An aspartate sits on a short loop of our target, just after a glutamate, giving this stretch of surface a distinctly negative charge. The target is the UPF0122 protein DHS57_07065 from Erysipelotrichaceae, and facing it is a 71-residue minibinder with two helices. Every structure and binding effect here is computed, so please take none of it as an experimental result.

Here is the target: MQNKTIYINALLDRYGTLLTKKQLHVCNLYYVEDLSLAEIAELESVSRTAIHDIIKRSEQLLLKYENKLKIYESFLKRMKLYKEIKSIGDKEIINLIDKCIDTEI

And here is the starting binder: NMEELLRAQKRAVRRQIRKLKKEQKKQEKKGGKGKNKKGYKENAKIVKKLEAIWHKLKIQLNAYKRWALRQ

Folding the sequences together gives this model.
């Protein structure tokens, strides 16, 4: 886990629909659109502290969901196995693994 | 890695946009005449171009992430 932004974006991709609409919107502005807390606060007509608290609570929820469900961890394990299989498989096997990867996107 | 580099570039462009928008707000606080100054309108054009660049970087980032999954 070298980059928090990369990690939280991965969790947002998987668990974003479990957040409230407000939480997801604010997290997208912060983590995907690269807006500052001040910019988001201005857009949403609330304080910077309120935006910070929304982001912090959302992060805690995303971490809680991943700890219980491990959807991202399982994805990483599958991608590693797909890579290993492709390195030793023939053309037909590589083709099937590429189809598996397509379902992961 | 490449994802980190693309995200850093995306953030750098957003930072430039933010600086120019701060300058625009300073001109607006000086009254309506600030909006009519040549530098204000030139900054607005630059902001629009930077927003387009930011959007291209977002597309490139998403394309890279998809490509990387197949490697």

That aspartate is the target's Asp34. Each candidate alters the parent sequence, meaning the best binder so far, and is compared with it.

## Candidate 1: R70M

Once R70M is introduced, the binder is predicted to bind more weakly. Arg70, ending the second helix, forms salt bridges with target Asp98 and Asp102, and its backbone hydrogen-bonds to target Lys86. Methionine yields no reliable pose; I suspect it lacks a polar tip for those acids. We keep arginine.

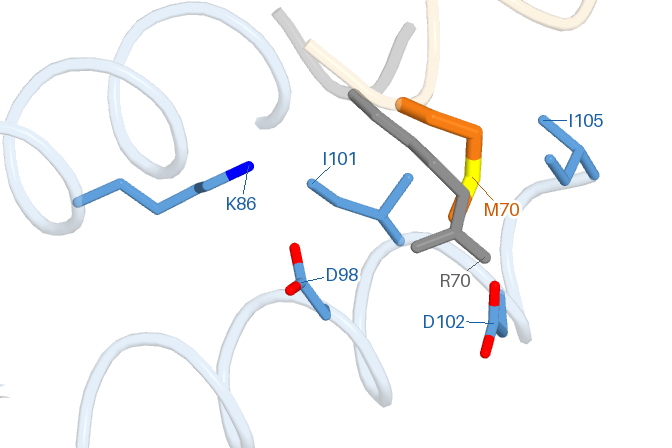
R70M near target Lys86, Asp98 and Asp102, with the old side chain gray, the new one orange and target residues blue. Each close-up shows one of several predicted models, with close polar atoms joined by dashes; the description keeps to bonds found in a majority of the models.

## Candidate 2: K65M and R70Q

Here's my read on K65M with R70Q: probably a large loss in predicted affinity. Both remove second-helix charges, Lys65 pairing with target Asp13 and Arg70 with Asp98 and Asp102. The complex becomes uncertain, plausibly because neither replacement can form salt bridges. We can't divide the blame, and both are dropped.

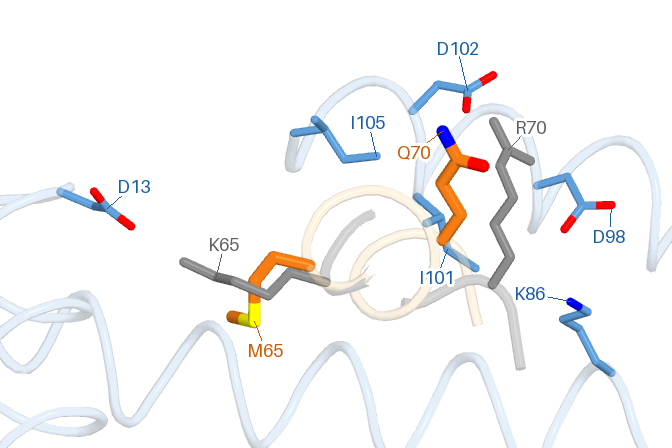
K65M and R70Q, laid onto the parent's pose, near target Asp13, Asp98 and Asp102.

## Candidate 3: R11E and Q71E

The R11E, Q71E form is expected to grip the target less tightly. First-helix Arg11 rests against target Asp34, while terminal Gln71 only grazes target Lys83. No clear pose emerges. Repulsion between Glu11 and Asp34 is a reasonable guess, though neither change is isolated. The parent sequence stands.

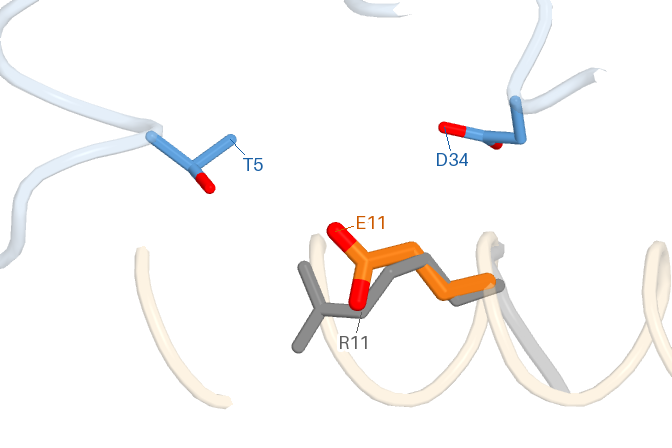
R11E near target Thr5 and Asp34.

## Candidate 4: Q71L

With Q71L introduced, predicted binding is neither tighter nor weaker. Leucine brushes target Lys83 as lightly as glutamine does, so this last residue seems to contribute little. Gln71 stays.

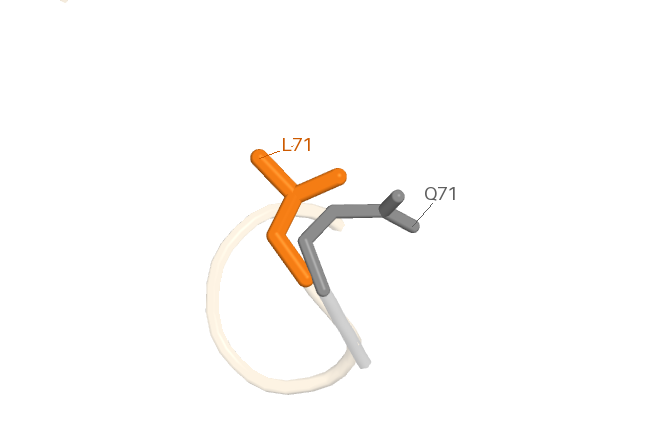
Q71L, with no target residue close enough to draw.

## Candidate 5: E4L

My read on E4L: probably no real difference in computed affinity. Early in the first helix, either side chain lies against target Asn3 and Ile6, so this contact apparently needs no charge. We keep Glu4.

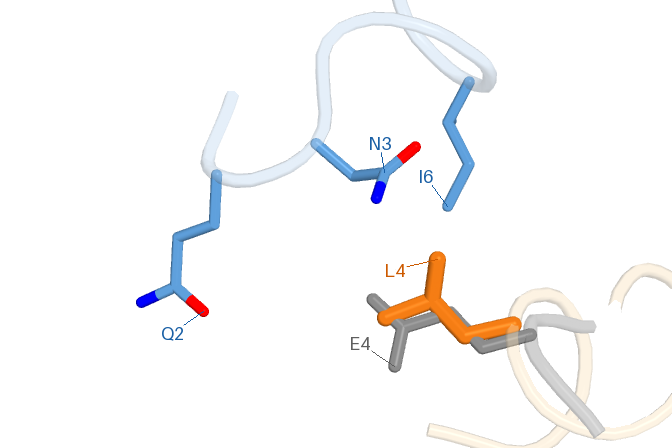
E4L near target Gln2, Asn3 and Ile6.

## Candidate 6: R14Q

The R14Q form holds the target less tightly in the prediction. From the first helix, Arg14 hydrogen-bonds to the backbone of target Glu33 and lies across Asp34 and Leu35. With glutamine, the binder can't be placed reliably. Glutamine can donate hydrogen bonds, but presumably lacks the reach and charge, so Arg14 remains.

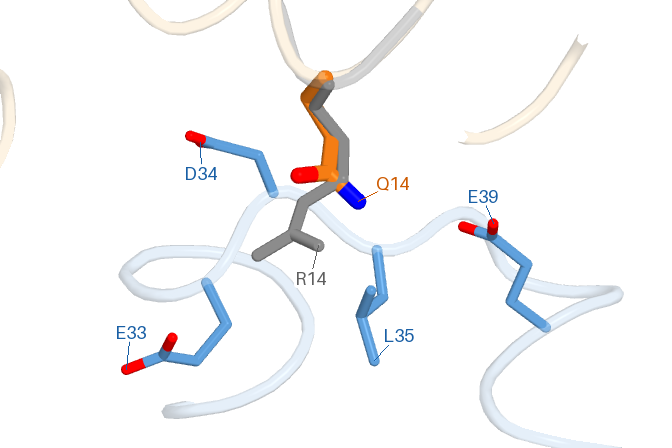
R14Q, laid onto the parent's pose, near target Glu33, Asp34 and Leu35.

## Candidate 7: R14M and W54L

Once R14M and W54L go in, we get a weaker predicted binder. Second-helix Trp54 leans on target Glu33 and hydrogen-bonds to Asp34, sharing that patch with Arg14. Neither new side chain can donate a hydrogen bond, which may explain the unresolved pose, though their effects are entangled. We discard both.

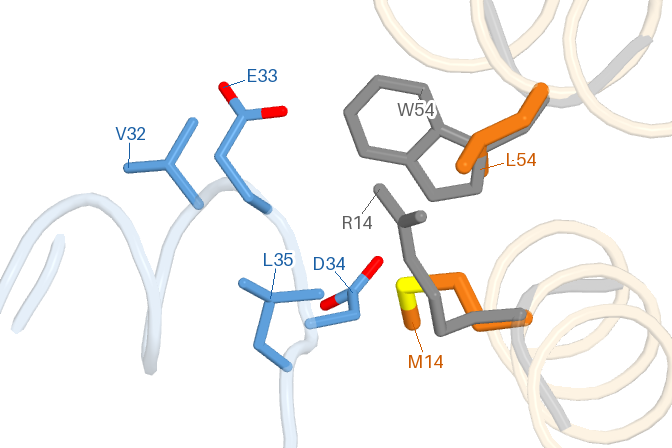
R14M and W54L, laid onto the parent's pose, near target Val32, Glu33, Asp34 and Leu35.

## Candidate 8: E28V and R70Y

Here's my read on E28V with R70Y: probably a gain in modelled affinity. Position 28, in the first helix, makes no lasting target contact before or after. Tyr70 keeps the backbone bond to target Lys86 and trades arginine's salt bridges for packing against Asp98, Ile101 and Asp102, plus a hydrogen bond to Asp102. Binder Leu69 meanwhile loses target Ile105.

The contacts point toward tyrosine, but a contribution from Val28 can't be excluded. Both enter the parent sequence.

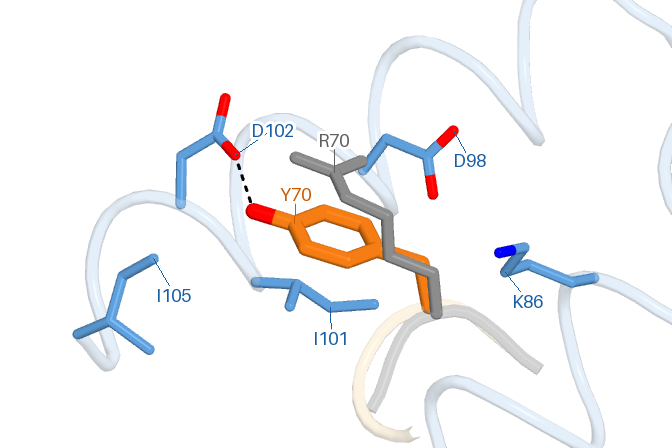
R70Y near target Lys86, Asp98, Ile101 and Asp102.

## Candidate 9: R7Q

The R7Q form is predicted to grip far less tightly. In the parent's first helix, Arg7 lies against target Asn9; with glutamine, no dependable complex appears. Lost packing surface may matter, but that modest contact hardly explains so large a drop. Arg7 stays.

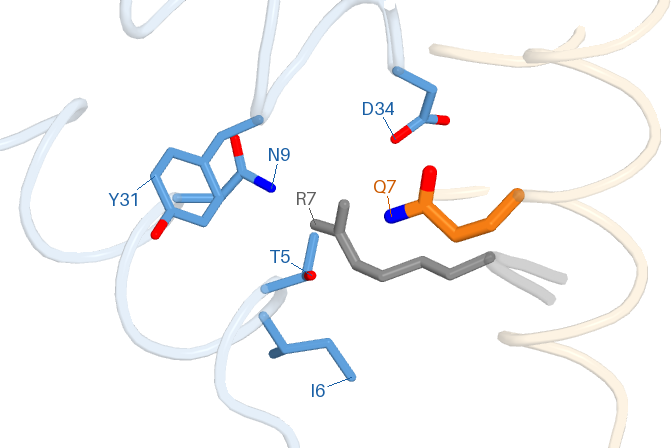
R7Q near target Thr5, Ile6 and Asn9.

## Candidate 10: K25R

Introduce K25R, and the binder is expected to be neither tighter nor weaker. Both residues reach from the first helix to form a salt bridge with target Glu42, so either positive group seems adequate. We retain lysine.

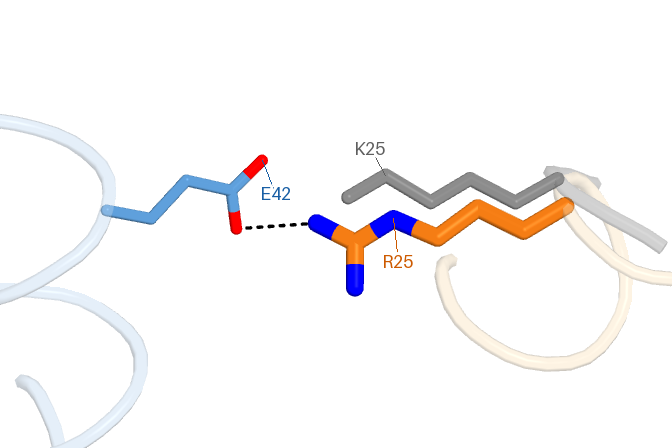
K25R beside target Glu42.

## Candidate 11: Y70V

My read on Y70V: probably a loss in predicted affinity. Tyrosine's hydrogen bonds and packing give way to glancing contacts with target Lys86, Ile101 and Ile105, although binder Leu69 regains Ile105. Together with the methionine result, this suggests that a greasy side chain isn't enough: the position favors length and a polar tip that reaches Asp102. Tyr70 remains.

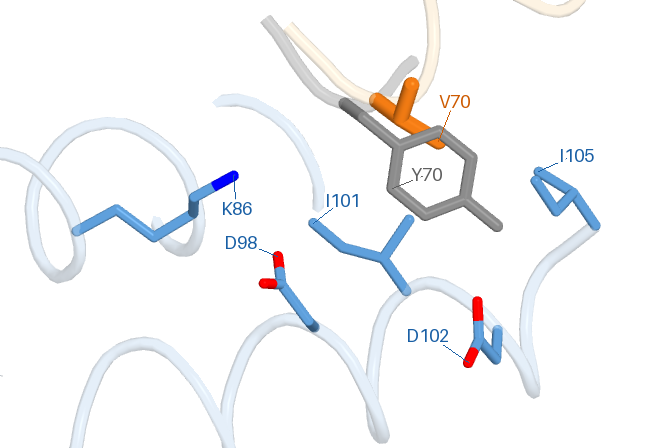
Y70V near target Lys86, Ile101, Asp102 and Ile105.

## Candidate 12: R18E and L69I

The R18E, L69I form has a much weaker computed grip. First-helix Arg18 hydrogen-bonds to the backbone of target Asp34 and pairs with Glu39, while second-helix Leu69 nestles against target Met79. The variant has no trustworthy pose. Glu18 could repel Glu39, and isoleucine's branching could disturb packing; we can't separate these. Neither is kept.

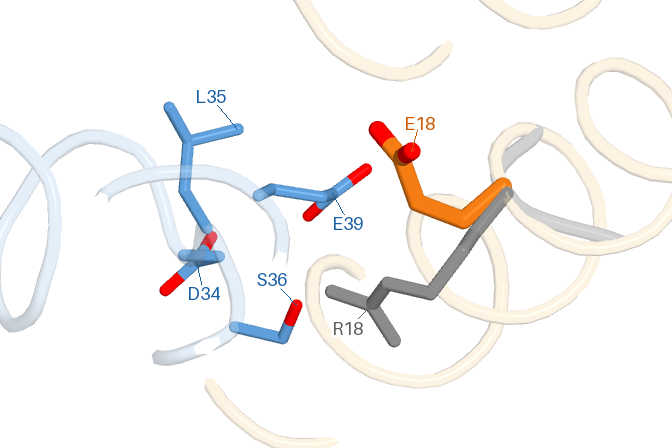
R18E, laid onto the parent's pose, near target Asp34, Leu35 and Glu39.

## Candidate 13: R7Y

Once R7Y is introduced, the binder becomes tighter in the prediction. Where arginine meets just target Asn9, tyrosine also covers Thr5 and Ile6. Since glutamine fares badly here, I infer that a large, flat group suits this helix surface, with no charge required. Tyr7 joins the parent sequence.

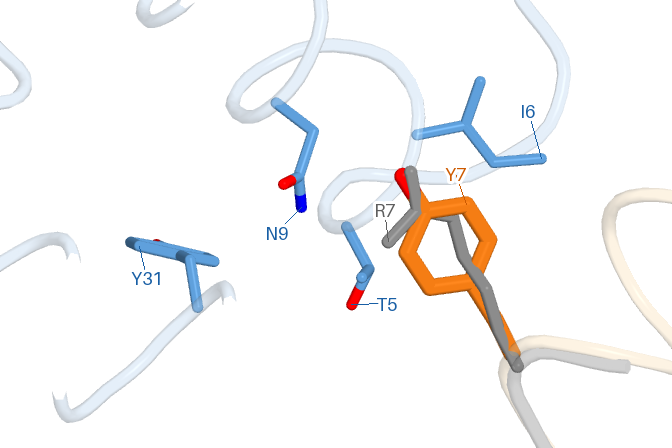
R7Y near target Thr5, Ile6, Asn9 and Tyr31.

## Candidate 14: R14L

Here's my read on R14L: probably a steep fall in expected affinity. Leucine might pack beside target Leu35, but it cannot supply arginine's hydrogen bond to the Glu33 backbone, and the pose becomes unreliable. Hydrophobic bulk seems a poor substitute on this acidic patch, so we keep Arg14.

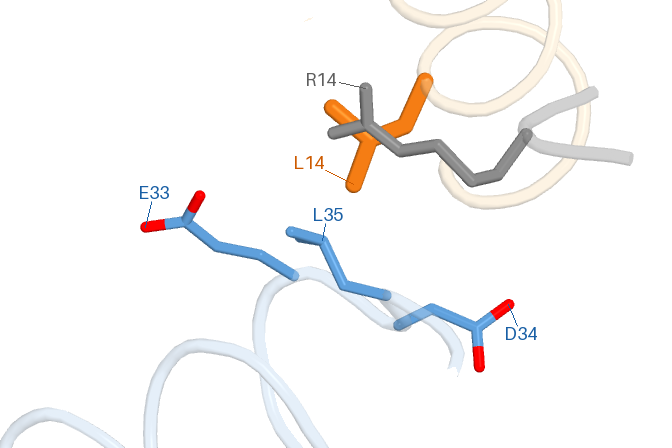
R14L near target Glu33, Asp34 and Leu35.

## Candidate 15: E4D and K10E

The E4D, K10E form is modelled as gripping much less tightly. Glu4 touches target Asn3 and Ile6. Further along the first helix, Lys10 hydrogen-bonds to the backbone of target Val32, and lies against Asp34 in a salt bridge. The variant's placement is uncertain. I suspect the charge reversal, since position 4 tolerates leucine, but the shorter aspartate is untested alone. Both are dropped.

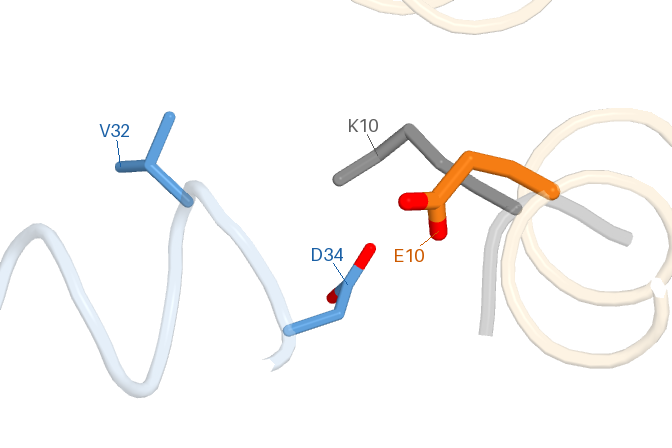
K10E, laid onto the parent's pose, near target Val32 and Asp34.

## Candidate 16: R14A

With R14A in place, the predicted binder is far weaker. Alanine offers neither arginine's bond to target Glu33 nor its reach across Asp34 and Leu35, and no convincing pose results. Every replacement so far removes a long, positive hydrogen-bond donor, which is probably what this spot needs. Arg14 stays.

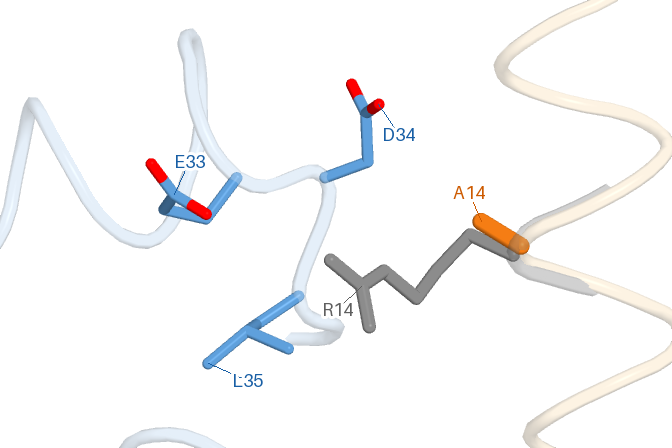
R14A near target Glu33, Asp34 and Leu35.

## Candidate 17: W54H

My read on W54H: probably a gain in computed affinity. Histidine, like tryptophan, rests on target Glu33 and hydrogen-bonds to Asp34. Elsewhere, binder Lys58 now packs against Glu33 and Leu69 against target Ile101, while Lys10 loses its packing on Asp34. Perhaps the smaller ring lets the helix settle while preserving a donor that leucine lacks, though the contacts don't establish that. His54 enters the parent sequence.

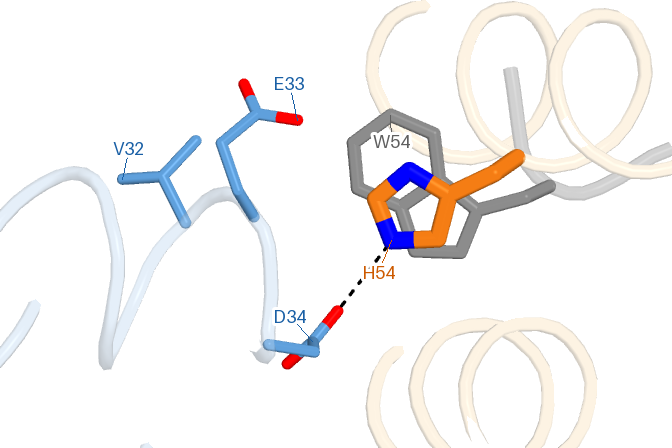
W54H near target Val32, Glu33 and Asp34.

## Candidate 18: R11A and K56E

The R11A, K56E form is expected to hold on far less tightly. Ala11 only skims target Asp34, where arginine packs, and second-helix position 56 has no steady target contact either way. Binder Tyr70 picks up target Ile105, while Leu69 loses Ile101. These shifts don't fully explain the drop; both changes also make the binder less positive, which may hurt against an acidic site. Neither is kept.

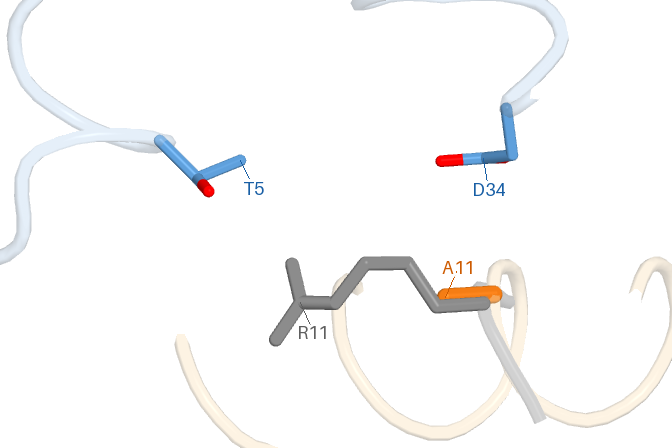
R11A near target Thr5 and Asp34.

## What this target wants

The best design is candidate 17, carrying R7Y, E28V, W54H and R70Y. It has a confidently modelled interface and is predicted to bind far better than the starting binder.

Its sequence is: NMEELLYAQKRAVRRQIRKLKKEQKKQVKKGGKGKNKKGYKENAKIVKKLEAIHHKLKIQLNAYKRWALYQ

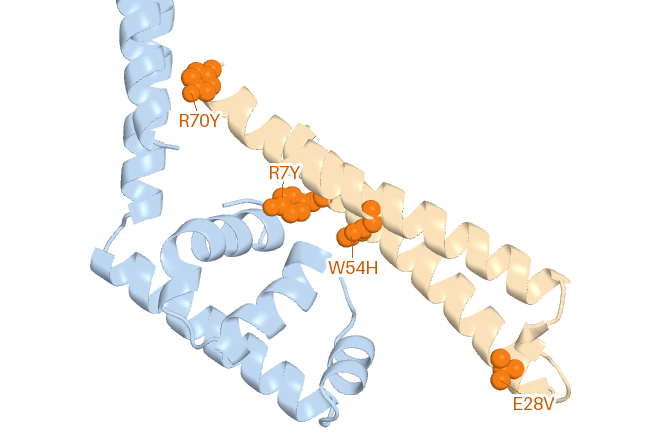
The final complex, with the target pale blue, the binder pale orange and the changed side chains as orange spheres.

The predictions favor positive charges and hydrogen-bond donors around target Glu33 and Asp34. The clearest case is binder Arg14, which in the final complex also forms a salt bridge with Glu33. Lys10, Arg11 and Arg18 look valuable too, though they are only altered alongside other changes. At position 54, histidine is preferred to tryptophan.

Further out, the models favor tyrosine at binder position 7, against target Thr5, Ile6 and Asn9, and at position 70, against Asp98, Ile101 and Asp102. Binder Leu69 covers target Phe75, Met79 and Ile101, while Lys58, Lys65 and either lysine or arginine at 25 pair with target Glu33, Asp13 and Glu42, respectively. Binder positions 4 and 71 accept leucine without benefit, and Val28's role is unresolved.

Finally, the predictions argue against acids facing the Asp34 loop, neutral replacements for Arg14, glutamine at position 7, and purely hydrophobic side chains at position 70.